# Fitting a minibinder to a DUF4174 domain

How does a small helical protein grip a surface that mixes hydrocarbon, bare backbone and charge? This site on a DUF4174 domain-containing protein from Hyphomicrobiaceae posed that problem, with a helix, neighbouring strands and loops presenting all three side by side.

The target sequence: MNINHIAWSGALLCLTAAAAPLDASATPLKSVQWKNRPLLVFAPSPEHPLLARQRAEIGRVMSGMIERDMIVVEIVGKSLRTVVGRSPSGGAVAFRRHYGVGLDAFRIILVGKDGGRKLVSSKVVSSRKLFGLIDSMPMRRDEIRRKQ

The starting 94-residue minibinder: DEDEELILEAFNKMDPKNPIKAKKIIKKIKEGKATKEDLKEILSLSYWGMIFVEDLKYNKKAKYFTDEELEILEKLFYKLFKIAYELLQEKKEQ

Here is the predicted structure of the unmutated complex.
């Protein structure tokens, strides 16, 4: 006869009584929600070749990005810099944690004004693809109609 | 001043036409007379300036500037970009 009731000691782990981890607000883009469409550019290092290529895509269409209320946030290594637009409230660690992007990854994420992820890519995203996607969104189409 | 001379020298290394364009627009910004098109142009030029400085820092085939000057230039291009961006947002609201 095996005695397995000893495993009950684990129930004392109402370590649930341990203070719950502080729930961090995981909204690093809250300050720009409903105002901007963030383009997040994650890279492992400043000299990463895909980062250089993505920067060139952005540079070719700067006026069009401003027109679409886009901002560009670069998360390179452990550093964060807003290279287009107003800085969000979160730092590099918060962005990598929230979006699940490791230190070694190149990643492009387009975030809508509603805070939703509209595009996630491990490759350079062309300005044509970015604008095509944004311009197809109902909120963007409403914006265009209001300006006409 | 020394900061303006440095950023114009960097603009020159990027393209010989850039210092003329940048100096004209910077003057207009100081006078409160920059147009929306002026601001779009300097926004673009300063963005490419930030990329130029990053390239020199990390892909060092040309030694146009000292490491100290590159740190100053990075801040100057970013400041110019932010000024142009904020002024464009103000004109967008009008």
């Amino acid at each position: 006869m095996n005695i397995n009731h000893i495993a009950w000691s684990g129930a004392l782990l109402c370590l649930t009584a341990a203070a719950a981890p502080l729930d961090a607000s995981a909204t690093p883009l809250k300050s720009v929600q409903w105002k901007n469409r963030p383009l997040l550019v994650f890279a492992p290092s400043p000299e990463h070749p895909l980062l250089a290529r993505q920067r060139a895509e952005i540079g070719r269409v700067m006026s069009g990005m401003i027109e679409r209320d886009m901002i560009v946030v670069e998360i390179v290594g452990k550093s964060l810099r807003t290279v287009v637009g107003r800085s969000p409230s979160g730092g590099a660690v918060a962005f990598r944690r929230h979006y699940g992007v490791g230190l070694d990854a190149f990643r492009i994420i387009l975030v809508g004004k509603d805070g939703g992820r509209k595009l996630v890519s491990s490759k350079v995203v062309s300005s044509r693809k970015l604008f095509g996607l944004i311009d197809s969104m109902p909120m963007r189409r409403d914006e265009i109609r209001r300006k006409q | 001043d020394e900061d303006e001379e440095l950023i114009l020298e960097a603009f020159n290394k990027m393209d010989p036409k850039n210092p003329i364009k940048a100096k004209k627009i910077i003057k207009k910004i100081k006078e409160g007379k920059a147009t929306k098109e002026d601001l779009k142009e300097i926004l673009s030029l300063s963005y490419w300036g930030m990329i130029f400085v990053e390239d020199l820092k990390y892909n060092k085939k040309a030694k146009y500037f000292t490491d100290e000057e590159l740190e100053i230039l990075e801040k100057l291009f970013y400041k110019l970009f932010k000024i142009a961006y904020e002024l464009l947002q103000e004109k967008k609201e009008q």

Structures and outcomes alike came from computation, with nothing measured at the bench. Each variant was compared with the parent, the best design up to that point.

## 1. Y58E

Predicted binding under Y58E was greatly impaired. Binder Tyr58, on helix 3, had rested against target loop residue Pro46; with glutamate, no reliable complex emerged. A carboxylate is presumably a poor substitute for an aromatic face against proline.

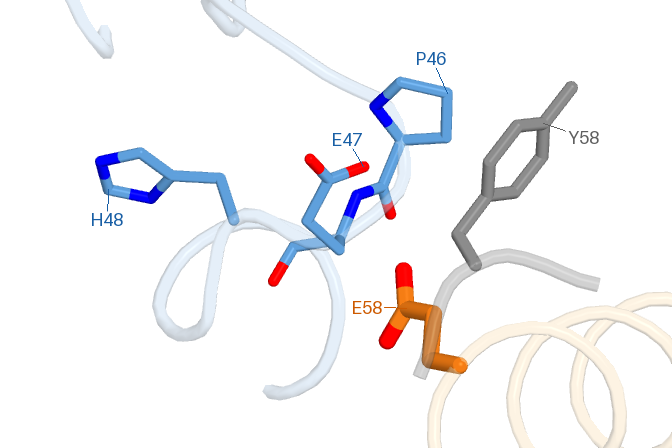
Y58E near target Pro46, Glu47 and His48, with the old side chain gray, the new one orange and target residues blue. Throughout, dashed lines are the polar contacts of just the one model drawn; a bond that most other predictions lack is treated as absent in the text.

## 2. W48R+I51N

Set against the parent, W48R+I51N was predicted to be about equivalent and was not kept. On helix 3, Trp48 had covered target Ala56 and Gly59, whereas arginine only grazed Gly59. Asn51 preserved isoleucine's packing against target Arg55 and added hydrogen bonds to Arg55 and Arg81. Polar gains may have offset lost packing.

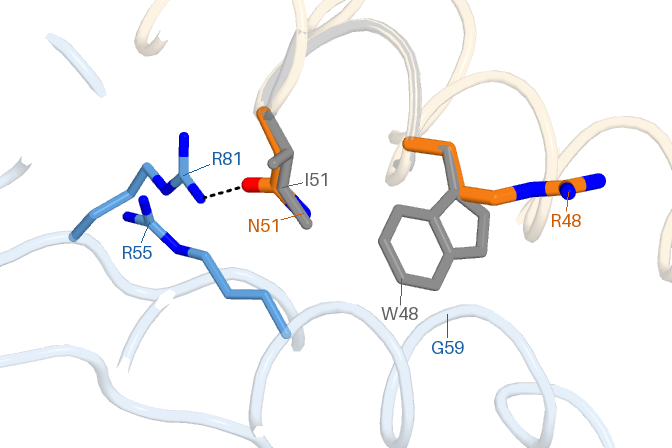
W48R+I51N beside target Arg55, Gly59 and Arg81.

## 3. W48Q+K82D+Y85Q

W48Q+K82D+Y85Q was a large computed regression, leaving no trustworthy binding geometry. Besides Trp48, it replaced helix 4's Lys82, which had hydrogen-bonded to the target's Gly85 backbone, and Tyr85, which had lain against target Ile66 and Gly85. Losing aromatic surface was a plausible cause, but the changes could not be separated.

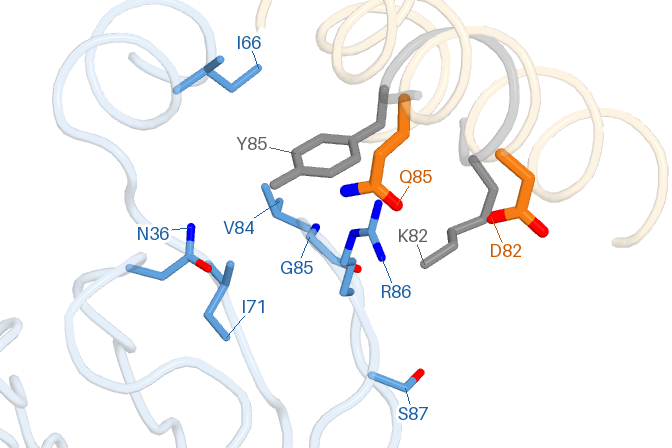
The K82D and Y85Q changes near target Ile66, Gly85 and Arg86.

## 4. K82V+Y85F

Under K82V+Y85F, modelled binding fell sharply, again without a dependable complex. Valine could not supply the side-chain hydrogen bond of binder Lys82, and phenylalanine kept the ring of Tyr85 but lacked its hydroxyl. Either change could have been responsible.

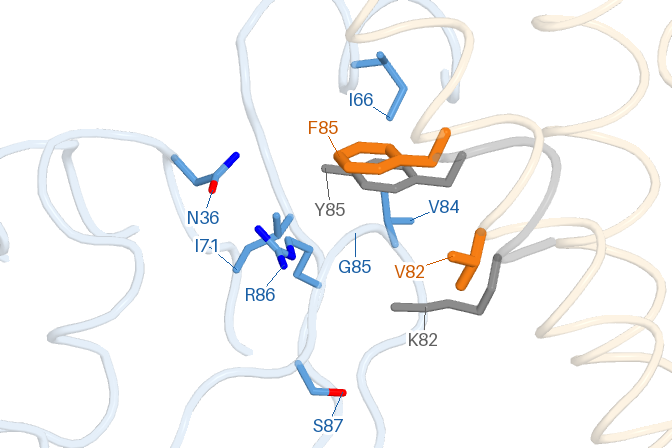
K82V+Y85F near target Asn36, Ile66 and Gly85.

## 5. K82N

K82N was predicted to bind better and became the parent. Asparagine gave up lysine's hydrogen bond and only brushed target Gly85, so the contacts did not explain the gain. That bond was apparently dispensable, which shifted suspicion for the previous two results toward the aromatic replacements, without settling the matter.

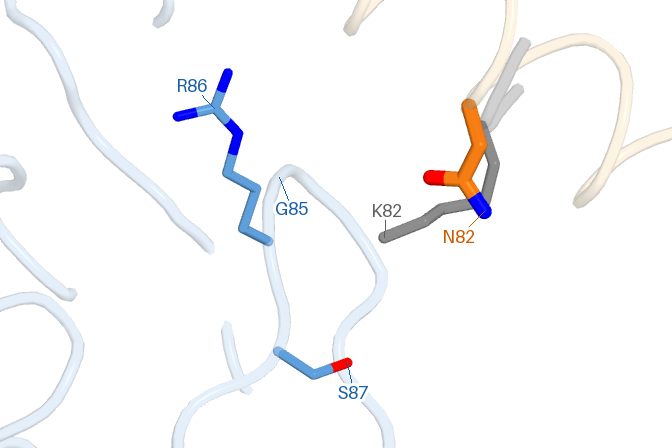
K82N beside target Gly85, Arg86 and Ser87.

## 6. E54D+Y78K

E54D+Y78K was a computed improvement, and both changes were carried forward. On helix 3, the shorter Asp54 retained salt bridges to target Arg55 and Arg81, despite sitting near the target's acidic Glu74. On helix 4, Lys78 kept tyrosine's hydrogen bond to the target backbone at Thr82 and also reached Gly85, as suits a flexible donor. Binder Tyr47 and Met50 gained packing against target Val83. Neither change could be credited alone.

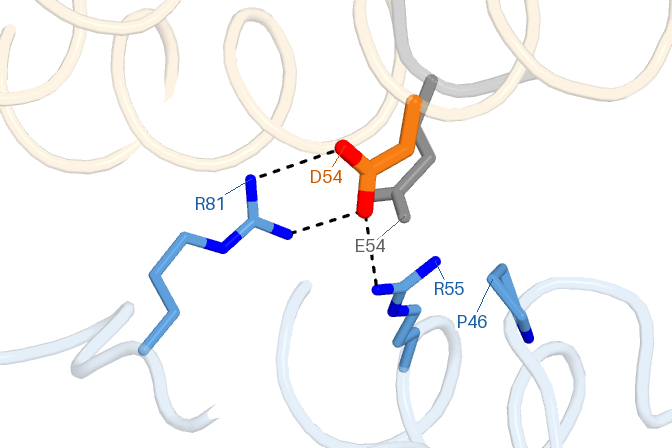
The E54D change beside target Pro46, Arg55 and Arg81.

## 7. Y85H

Predicted binding under Y85H was severely weakened. Binder Tyr85 had spanned target Ile66, Gly85 and Arg86; histidine held only Ile66. Packing by binder Leu43 and Tyr47 also diminished, and binder Glu74 lost its salt bridge to target Arg81. The smaller ring seemed unable to support this end of the interface.

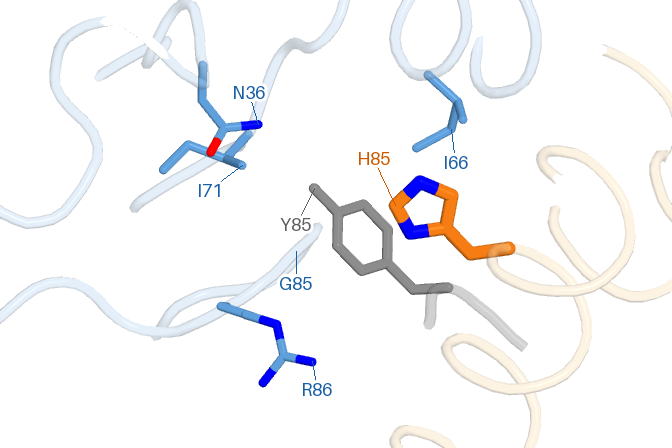
Y85H near target Ile66, Gly85 and Arg86.

## 8. W48N

Relative to the parent, W48N came out worse in the prediction. Asparagine scarcely reached target Gly59 and left Ala56 behind, while binder Leu43 and Met50 lost contact with target Ile66 and Val83. Alanine and glycine leave a flat patch on a helix, which probably takes a large side chain to cover. Arginine had been tolerated here, though only alongside I51N.

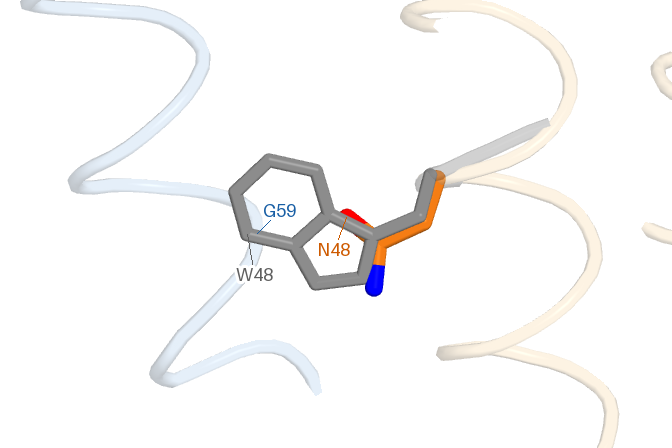
W48N opposite target Gly59.

## 9. E74R+E86K

E74R+E86K marked a steep predicted decline. These helix 4 glutamates had formed salt bridges, Glu74 with target Arg81 and Glu86 with target Arg86. The new Arg74 only skimmed the target strand and Lys86 found no lasting partner; binder Asp54 also lost target Arg55. Placing positive charges opposite arginines was the likely problem, though each reversal's share was unknown.

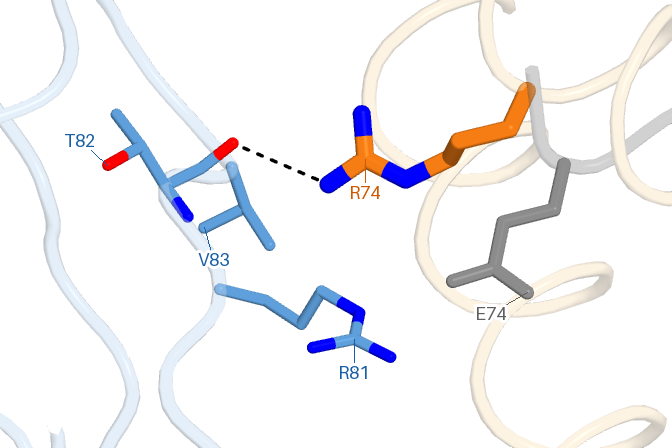
The E74R change beside target Arg81, Thr82 and Val83.

## 10. D54Y+Y58H

With D54Y+Y58H, expected binding was impaired. Binder Tyr54 packed against target Pro46, Arg55 and Arg81 but could not reproduce aspartate's salt bridges. His58 kept target Pro46 and lost the Glu47 contact that tyrosine made in this parent. The added packing apparently did not repay the combined losses.

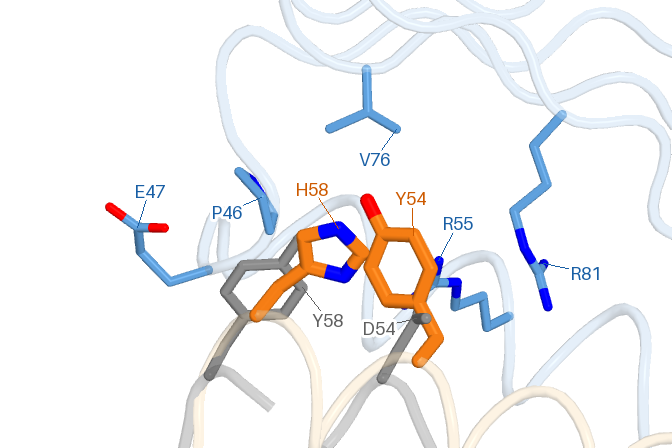
D54Y+Y58H near target Pro46, Glu47, Arg55 and Arg81.

## 11. K92M

K92M was modelled as far worse than the parent. Near the end of helix 4, Lys92 had paired with target Asp69, despite the nearby positive charge of target Lys147. Methionine leaned on target Glu67 instead, and binder Glu86 lost its bridge to target Arg86. Since methionine resembles lysine in reach, the missing charge was the likely cause.

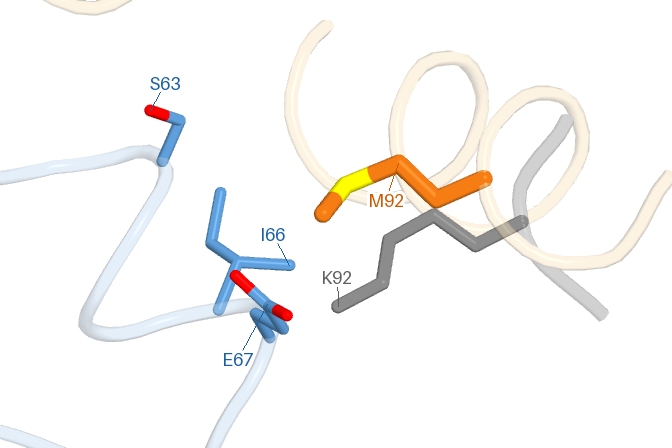
K92M near target Ser63, Ile66 and Glu67.

## 12. K92Y

K92Y was also a large predicted step back. Tyrosine lay against target Ile66 and Glu67, but the Asp69 salt bridge vanished, as did binder Met50's contact with target Val83. Extra bulk seemed no replacement for the ion pair.

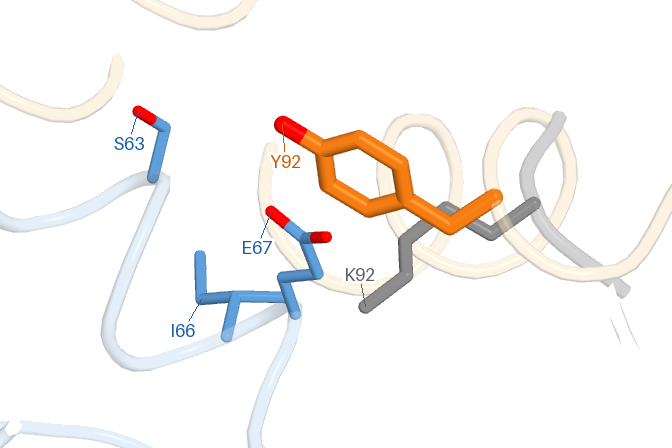
K92Y near target Ser63, Ile66 and Glu67.

## 13. K79E+F81A+I83L

Predicted binding under K79E+F81A+I83L was improved, and this variant became the parent. On helix 4, positions 79 and 83 had no persistent target contact before or after. Alanine gave up Phe81's packing against target Met62 and Val84, while binder Ser44 gained contact with Met62. The helices may have settled more comfortably, but the contacts offered no clear explanation, and no change was isolated.

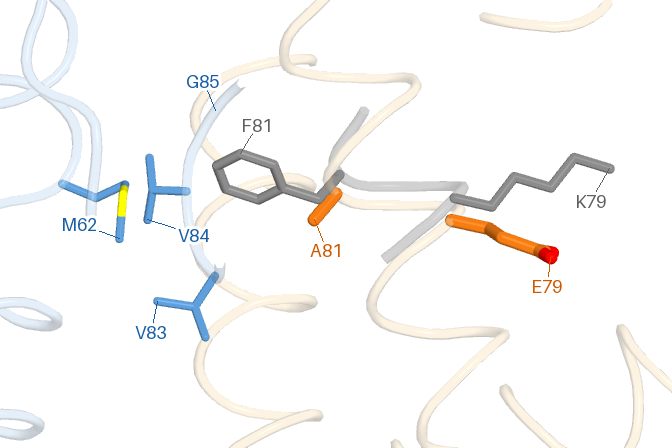
The K79E and F81A changes, with target Met62, Val83, Val84 and Gly85.

## 14. K78Y+Y85T

Compared with the new parent, K78Y+Y85T was computed to be much worse, and the binder shifted position. Tyr78 packed against target Arg81 in place of lysine's hydrogen bond to the Thr82 backbone. Binder Tyr85 had by now hydrogen-bonded to target Asn36 as well as covering Ile66, Gly85 and Arg86; threonine retained only Gly85, through packing and a backbone hydrogen bond. Given Y85H, losing Tyr85 probably contributed.

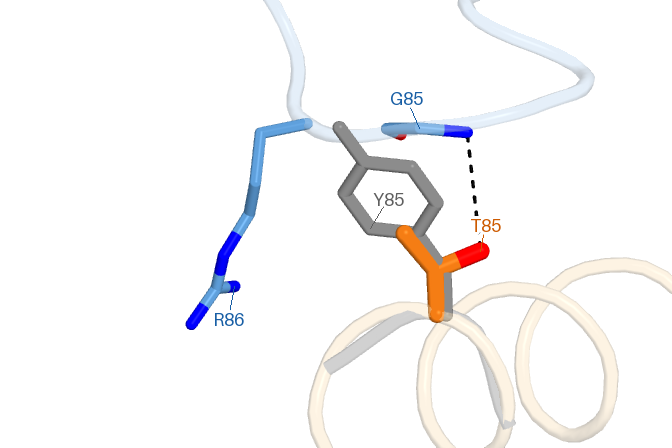
The Y85T change beside target Gly85 and Arg86.

## 15. K92R

K92R represented no real predicted change, so lysine stayed. Arginine kept the bridge to target Asp69 and added hydrogen bonds to the Ile66 and Glu67 backbone, while approaching target Lys147. Together with the methionine and tyrosine results, this suggested that positive charge mattered more here than additional contacts.

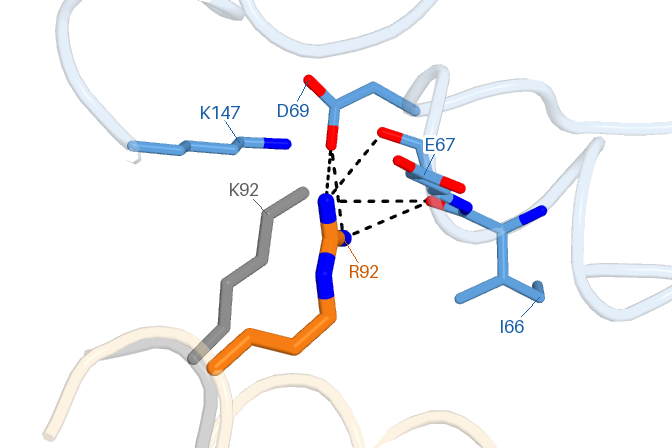
K92R among target Ile66, Glu67, Asp69 and Lys147.

## 16. D54E+Y58R

Modelled binding under D54E+Y58R was reduced. Binder Glu54 still bridged target Arg55 and Arg81, and Arg58 still touched target Pro46 and Glu47. However, the binder moved, and its Ser44 left target Met62. The longer acid or the missing ring may have disturbed the fit, but the largely preserved contacts could not say which.

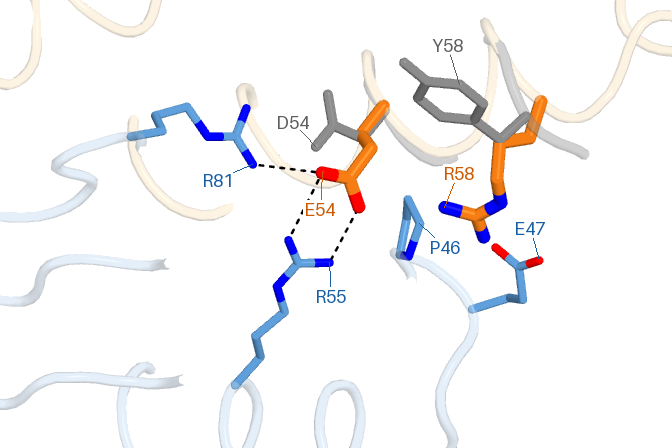
D54E+Y58R near target Pro46, Glu47, Arg55 and Arg81.

## The design and its target

The best design was variant 13, carrying E54D+Y78K+K79E+F81A+K82N+I83L. It was predicted to bind far better than the starting design, with a confidently modelled interface.

Its sequence: DEDEELILEAFNKMDPKNPIKAKKIIKKIKEGKATKEDLKEILSLSYWGMIFVDDLKYNKKAKYFTDEELEILEKLFKELANLAYELLQEKKEQ

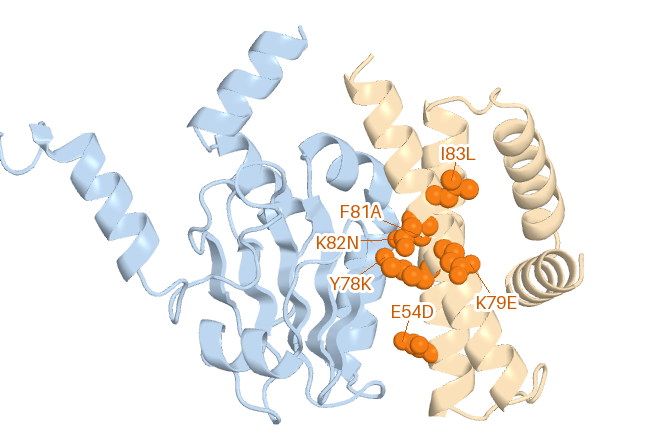
The final complex, with the target pale blue, the binder pale orange and side chains differing from the start as orange spheres.

The predictions favored a hydrophobic centre on binder helix 3. Leu43, Tyr47 and Met50 covered the target patch around Met62, Ile66, Val83 and Val84, although none was varied. Large aromatics were favored around it: Trp48 over target Ala56 and Gly59, Tyr58 against target Pro46, and Tyr85 across target Ile66 and the Gly85 loop. Every variant replacing Tyr58 or Tyr85 fared worse, even those that kept a ring.

They also favored complementary charge: acids at binder positions 54, 74 and 86 facing target Arg55, Arg81 and Arg86, and lysine or arginine at 92 facing target Asp69. Asparagine was preferred to lysine at binder position 82, while Asp54, Lys78 and Ala81 were supported only in combination with other changes. On these predictions, the things to avoid were shrinking the aromatics at 48, 58 and 85, turning the interface acids into bases, and trading salt bridges for packing.